The starting design was an antibody Fv, modelled against a helix and neighbouring loops of its target, a bacterial polymerase nucleotidyl transferase domain-containing protein. All the structures and binding outcomes here were predicted by computation, and none was measured.

The target sequence: MTNKEEILFYLRQFKKEKKERYSILRVGVFGSVARDDMTAESDIDVVVELGKADLFYLIGIKQELEEALHRKVDIIRYRNNMNAFLKQRIDKEAVYV

The starting design: VH: QVQLVQSGAEVKKPGASVKVSCKASGYTFTSYSIHWVRQAPGQGLEWMGYISPSDGYAKYNEKFKGKATMTSDTSASTAYMELSSLRSDDTAVYYCARRADPDFPFAYWGQGTTVTVSS VL: DIVMTQSPSTLSASVGDRVTITCKASQSISDDLAWYQQKPGKAPKLLISDATKLQSGVPSRFSGSGSGTEFTLTISSLQPDDFATYFCQQAYQLSFTFGQGTKLEIK

Predicted complex (target, then binder):
Amino acid sequence: MTNKEEILFYLRQFKKEKKERYSILRVGVFGSVARDDMTAESDIDVVVELGKADLFYLIGIKQELEEALHRKVDIIRYRNNMNAFLKQRIDKEAVYV
Amino acid sequence: QVQLVQSGAEVKKPGASVKVSCKASGYTFTSYSIHWVRQAPGQGLEWMGYISPSDGYAKYNEKFKGKATMTSDTSASTAYMELSSLRSDDTAVYYCARRADPDFPFAYWGQGTTVTVSS
Amino acid sequence: DIVMTQSPSTLSASVGDRVTITCKASQSISDDLAWYQQKPGKAPKLLISDATKLQSGVPSRFSGSGSGTEFTLTISSLQPDDFATYFCQQAYQLSFTFGQGTKLEIK
Repeated sequence: MTNKEEILFYLRQFKKEKKERYSILRVGVFGSVARDDMTAESDIDVVVELGKADLFYLIGIKQELEEALHRKVDIIRYRNNMNAFLKQRIDKEAVYV
Repeated sequence: QVQLVQSGAEVKKPGASVKVSCKASGYTFTSYSIHWVRQAPGQGLEWMGYISPSDGYAKYNEKFKGKATMTSDTSASTAYMELSSLRSDDTAVYYCARRADPDFPFAYWGQGTTVTVSS
Repeated sequence: DIVMTQSPSTLSASVGDRVTITCKASQSISDDLAWYQQKPGKAPKLLISDATKLQSGVPSRFSGSGSGTEFTLTISSLQPDDFATYFCQQAYQLSFTFGQGTKLEIK
């Protein structure tokens, strides 16, 4: 699966269905998917903002997304105090659903 | 200011093919797929599929597999749909469309291209 | 495919009337329902996304409601510009599917 639109489409449905289970405030993509330069082998970089900071939520989200998309998903929890270069990159290029 | 401008009306005989173009402007062409929707005379709307300009991936409604071929030319910001082995029931208006952002319903439509297939 | 069924097929009404058009999905589509207006010879115009979200530039007399399998489009006070055909569309899964349309005619 290499198509940005299908990834965004699934991610939007995932957010709607799982918002309460995982306390999702926002979810989006960044990296090669957001820039439209992904390949069949690219990982999908996903950023989430959660209402509750819970490592098991991140693990659960990652697992469900990987199963549905059949691709490795790198999940990052957005935080105001996260790595400055990563934060700037996400703030610049992320596409949220 | 997003704009989709389609090629003009076509009249074809059964067995021929036709290629409809959809030229996009006002946005980054590779950032969004172009969807194709048909409307037979006096009838409703049918989603046919889409082309992703960034990687050339096309997804088809099963009904139109083998009938439609969707492509794009990123240097011309233009999407294409070719219909092969035309039959009289392929007579319709064909629209290109792009989704809203962030929503998925179609906010932007071309003006439509009438394809008439008659013997 | 998810079948979208609209009712009525044709609706006759007068300027100033409150009209309601119904769209039913063959399975739950959450709130992933759009409404379009189409006038003869023109492309469809998106009115509402996510069942209730009014698009920019669409008059406030248009409203949408519903979730799951049943949805309505309401025009609170019909204007001459509103005589058109209306389509619903599910945006829950590919392949996208449309209702068969409701033609709103002047009485």

Numbering runs sequentially along each chain. I'll mark binder residues VH or VL, so unmarked residues are the target's.

VH met the acidic start of the helix, where VH Arg99 paired with Glu5 and VH Lys59 with Glu6. Further along, VH Phe104 and VL Phe96 lay against Phe9. Beyond them, the basic Arg12 and Lys16 faced a cluster of binder aspartates. Each round was compared with the baseline, the best design up to that point.

Round one tried VL D32I, replacing a CDR-L1 aspartate that formed salt bridges with Arg12 and Lys16 and a hydrogen bond with Gln13. Predicted binding under this substitution was impaired. The binder could not be placed reliably, probably because isoleucine offered those polar groups no partner.

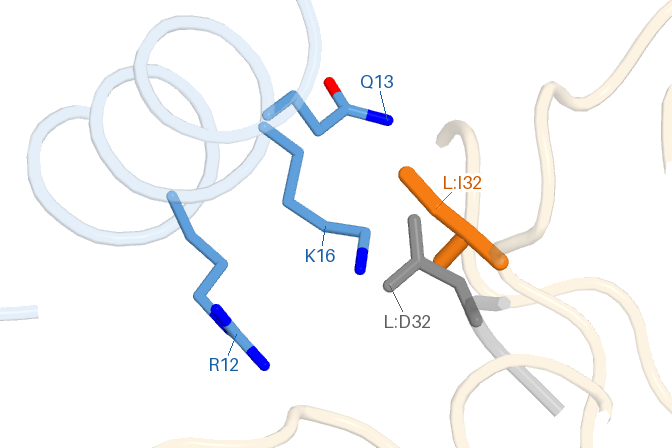
VL D32I is shown with the old side chain gray, the new one orange, and the target's Arg12, Gln13 and Lys16 blue. These views use one predicted model apiece and draw its polar contacts as dashes; the discussion ignores those that don't recur across predictions.

Round two made VL S30D, at a serine with no lasting target contact. The variant was expected to bind more tightly, and became the baseline. The aspartate only grazed Lys16, but the pose shifted: VH Thr28 reached Asp36 and VH Ser31 engaged Lys4 and Glu5, while VH Ser33 lost a hydrogen bond to Glu5. Extra negative charge near the lysine may have encouraged this seating.

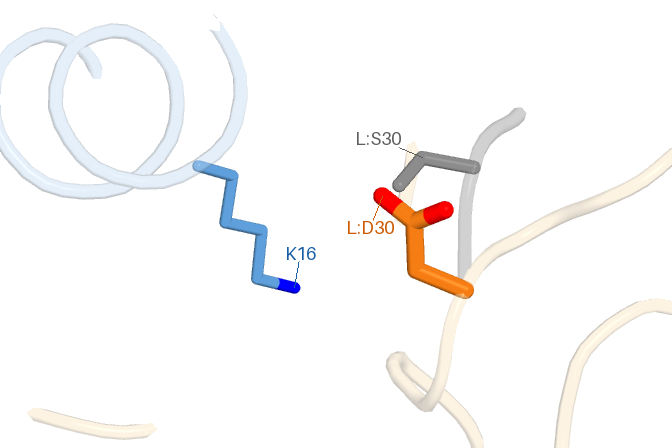
VL S30D is shown beside the target's Lys16.

Round three combined VH S33N and VL Y92N. The CDR-H1 serine hydrogen-bonded to Asn3 and, through backbone, to Glu5; the CDR-L3 tyrosine brushed Phe9 and Gln13. Computed affinity was raised, and both substitutions were kept. VH Asn33 retained the serine's bonds, added one to Glu6 and rested against Glu5, while VL Asn92 stayed peripheral. VH Ser54 gained a bond to the Met1 backbone, though VH Tyr32 lost its packing against Glu5 and VH Tyr50 its bond to Glu6. The amide's longer reach at VH 33 plausibly helped, but neither substitution was tested alone.

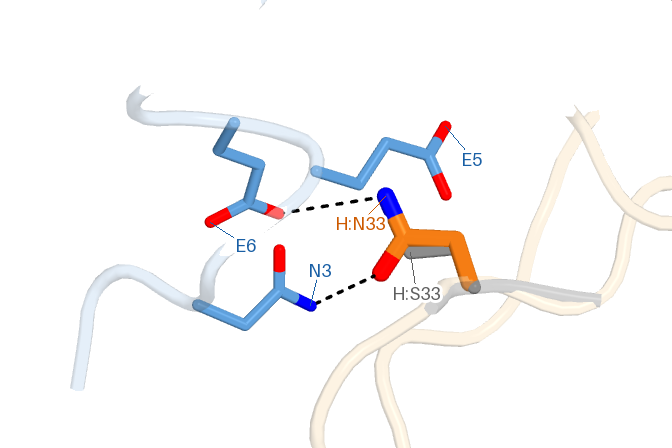
VH S33N is shown with the target's Asn3, Glu5 and Glu6.

Round four introduced VH P102N, where a CDR-H3 proline leaned on Val97. Following this substitution, the modelled complex was far less stable. No dependable pose emerged, suggesting that the rigid ring had helped shape the loop.

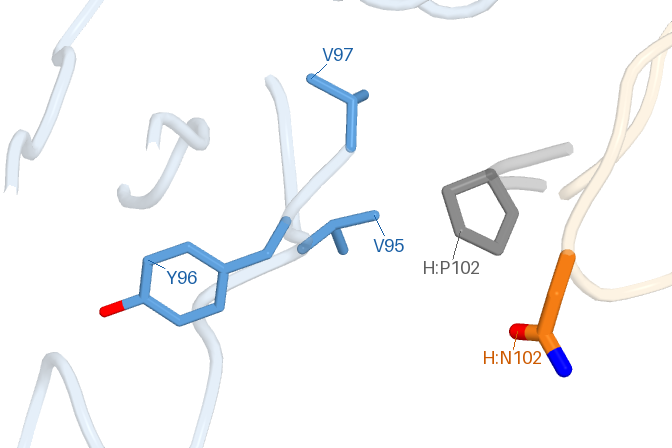
VH P102N is shown near the target's Val95, Tyr96 and Val97.

Round five paired VL D32Y with VL F96L. The aspartate bridged to Arg12 and Lys16, and the phenylalanine lay against Phe9. Predicted binding was severely impaired, and the binder's position became uncertain. Losing the charge, the aromatic contact or both could have been responsible.

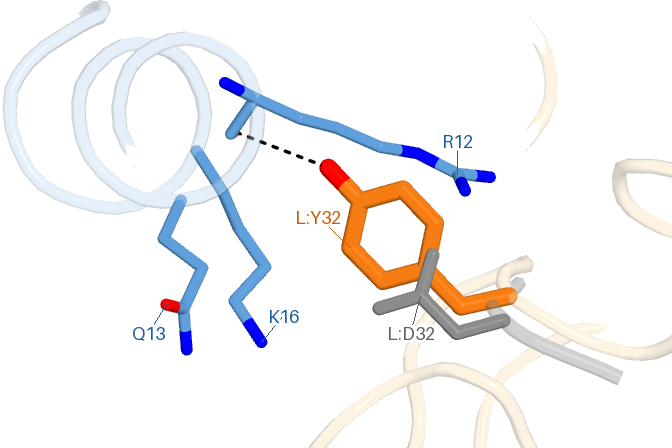
VL D32Y is shown with the target's Arg12, Gln13 and Lys16.

Round six joined VH P102F, at the proline against Val97, with VL D50W, at a CDR-L2 aspartate paired with Arg12. This variant was expected to bind much less tightly than the baseline. The large rings may have been hard to accommodate, but there was no trustworthy pose to inspect.

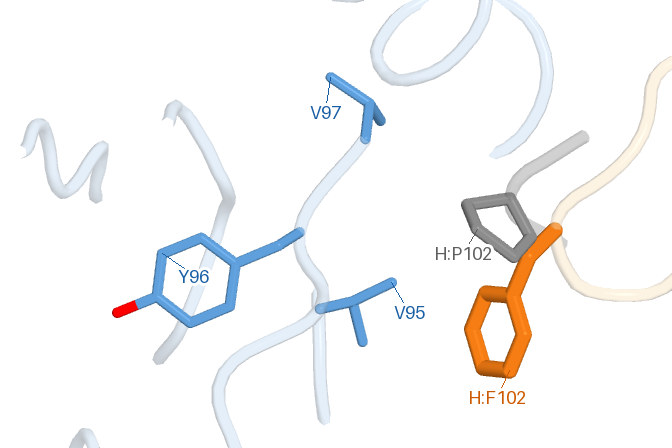
VH P102F is shown near the target's Val95, Tyr96 and Val97.

Round seven changed only that partner of Arg12, with VL D50H. Predicted affinity was about the same, and the baseline stood. Histidine lay against Arg12 and hydrogen-bonded to it, apparently compensating for the lost salt bridge.

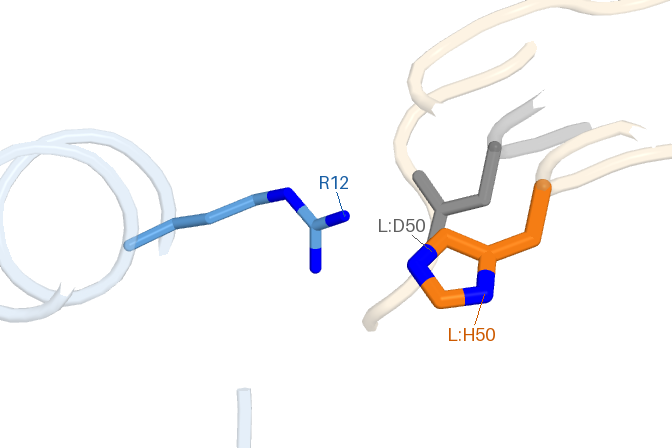
VL D50H is shown beside the target's Arg12.

Round eight made VL A91D, at a CDR-L3 alanine in faint contact with Phe9. The modelled complex became more stable, and the substitution was carried forward. The aspartate formed a salt bridge and a backbone hydrogen bond with Arg12, which gave up its bridges to VL Asp31 and VL Asp50. The new pairing seemingly outweighed those losses and may have eased the repulsion from VH Arg99, now close to Arg12.

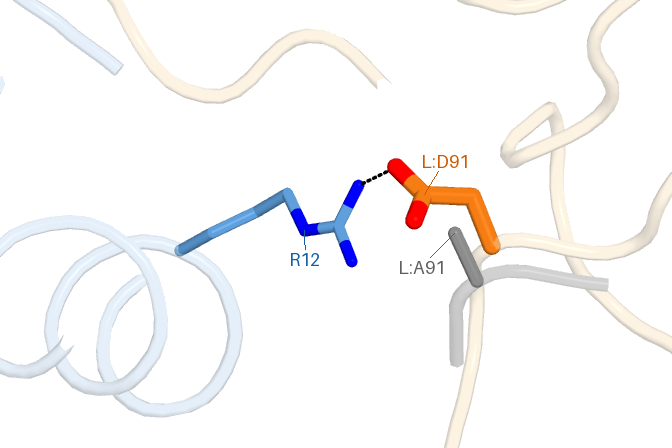
VL A91D is shown beside the target's Arg12.

Round nine repeated VH P102N on this baseline, where the proline skimmed Leu8, Val95, Tyr96 and Val97. Computed binding was impaired. Asparagine kept only a glancing contact with Tyr96. Such light contacts explained little, so loop shape again seemed the likelier cause.

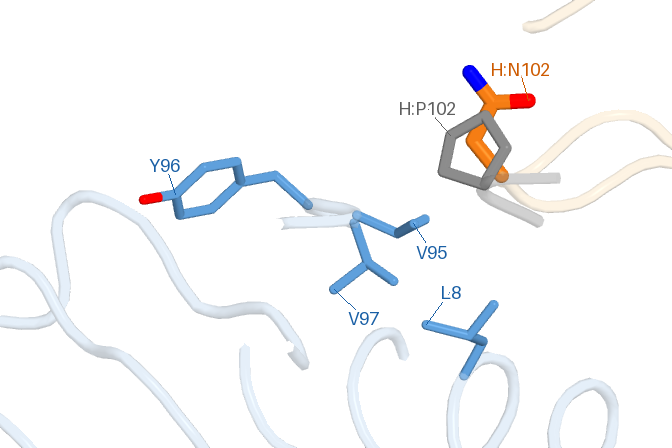
VH P102N is shown with the target's Leu8, Val95, Tyr96 and Val97.

Round ten tried VH N33A, at the asparagine bonded to Asn3, Glu5 and Glu6. The variant was expected to bind far less tightly, and it found no reliable placement. A methyl side chain cannot form hydrogen bonds, so the result supported an anchoring role for the amide.

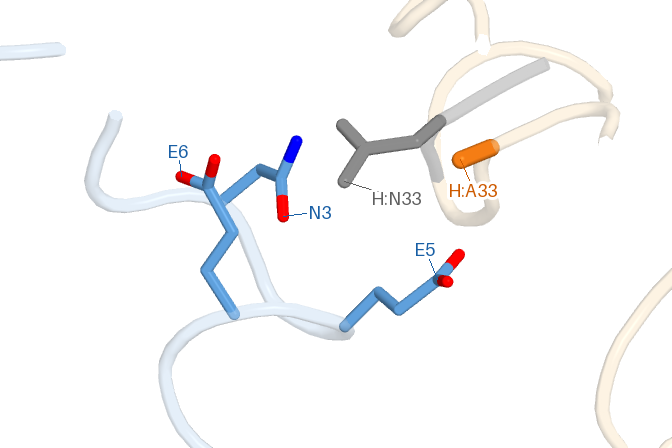
VH N33A is shown with the target's Asn3, Glu5 and Glu6.

Consider round eleven, VH D101L with VH D103T. The first aspartate paired with Lys4; the second paired with Arg12 and lay against Leu8 and Phe9. Predicted affinity was sharply lowered. The binder adopted a different pose, with the leucine grazing Arg35 and Asp36 and the threonine against Arg35. Together, the acids had probably kept CDR-H3 aligned on the helix.

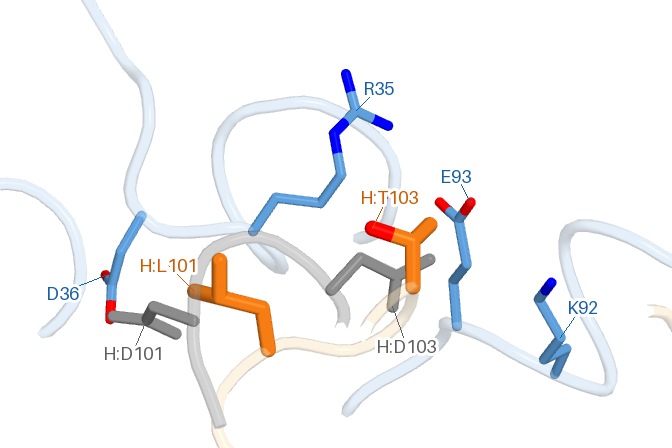
VH D101L and VH D103T are shown with the target's Arg35, Asp36, Lys92 and Glu93, with the old binder overlaid on the new pose.

Round twelve made VL D50Y, at an aspartate now only just reaching Arg12. Following the substitution, the modelled complex was less stable. Tyrosine lay against Arg12 and hydrogen-bonded to it, and VL Asp31 regained its bridge, but VL Asp91 lost its bonds to the arginine. Tyrosine may have competed with that better partner, which had been absent when histidine was tolerated.

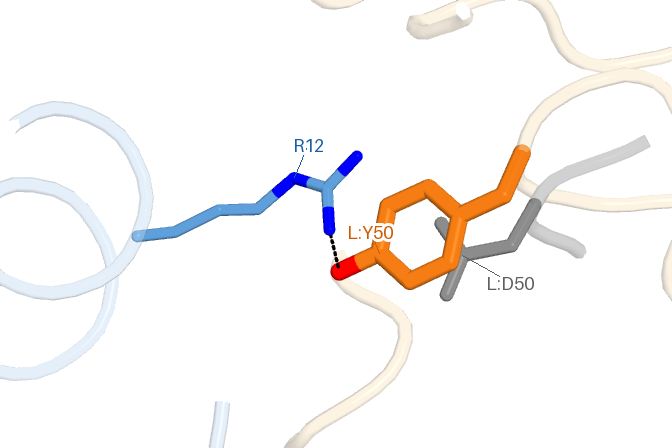
VL D50Y is shown beside the target's Arg12.

Round thirteen tried VH T28H, where threonine rested on Asp36. Predicted binding was essentially preserved, and the baseline kept its threonine. Histidine made the same contact, suggesting some latitude here.

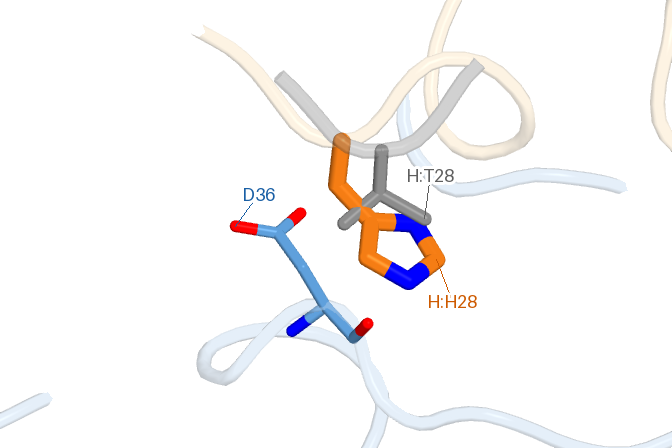
VH T28H is shown beside the target's Asp36.

Round fourteen made VH D101Q, at the aspartate paired with Lys4. This variant was expected to bind less tightly than the baseline. Glutamine settled against Leu8 instead, and that neutral contact apparently could not replace the salt bridge.

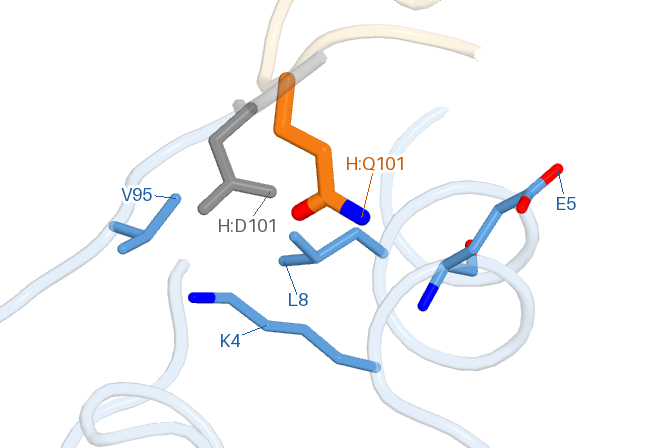
VH D101Q is shown with the target's Lys4, Glu5, Leu8 and Val95.

Round fifteen combined VH Y50I, at a tyrosine brushing Glu6, with VH D101N, at the partner of Lys4. Computed affinity was greatly lowered. Isoleucine made no persistent contact, and asparagine, like glutamine, lay against Leu8. The missing charge probably contributed, though its share could not be separated from the loss of the tyrosine.

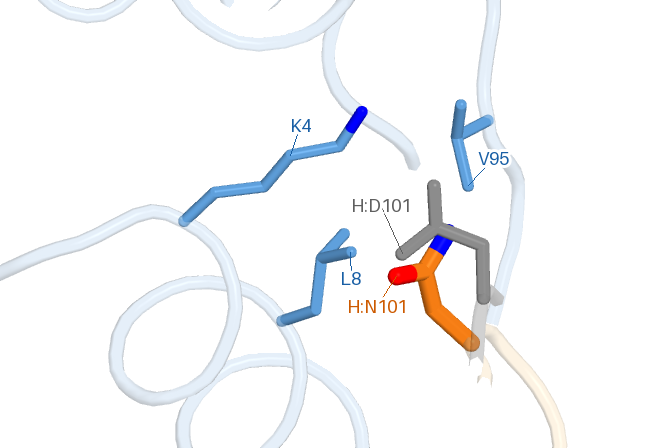
VH D101N is shown with the target's Lys4, Leu8 and Val95.

The best design was therefore the baseline from round eight, carrying VH S33N with VL S30D, VL A91D and VL Y92N. It was predicted to bind far better than the start, and its interface was modelled with confidence.

Its sequence: VH: QVQLVQSGAEVKKPGASVKVSCKASGYTFTSYNIHWVRQAPGQGLEWMGYISPSDGYAKYNEKFKGKATMTSDTSASTAYMELSSLRSDDTAVYYCARRADPDFPFAYWGQGTTVTVSS VL: DIVMTQSPSTLSASVGDRVTITCKASQSIDDDLAWYQQKPGKAPKLLISDATKLQSGVPSRFSGSGSGTEFTLTISSLQPDDFATYFCQQDNQLSFTFGQGTKLEIK

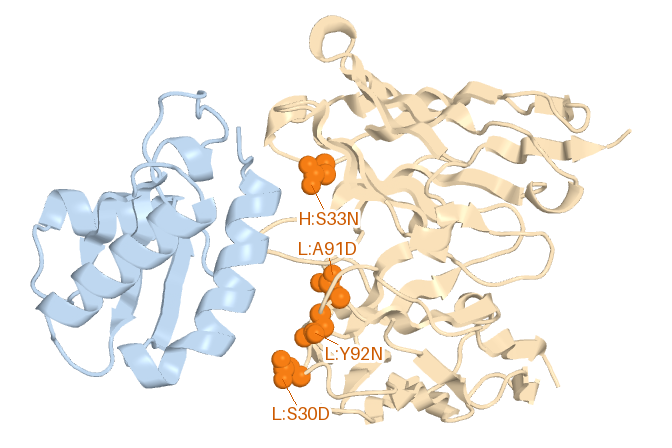
The whole final complex is shown with the target pale blue, the binder pale orange, and side chains that differ from the start as orange spheres.

So what did this target want? The predictions favored acids facing its basic residues: VH Asp101 at Lys4, VH Asp103 and VL Asp91 at Arg12, VL Asp32 between Arg12 and Lys16, and VL Asp30, which ultimately formed a salt bridge with Lys16. Around Asn3, Glu5 and Glu6 they favored hydrogen bonding from VH Asn33, with VH His35 and VH Arg99 also holding Glu5. They preferred proline at VH 102, and the best model kept the aromatic VL Phe96 against Phe9. They disfavored removing the charge at VL 32 or VH 101, trimming VH Asn33 to alanine, and placing tyrosine at VL 50 once VL Asp91 held Arg12.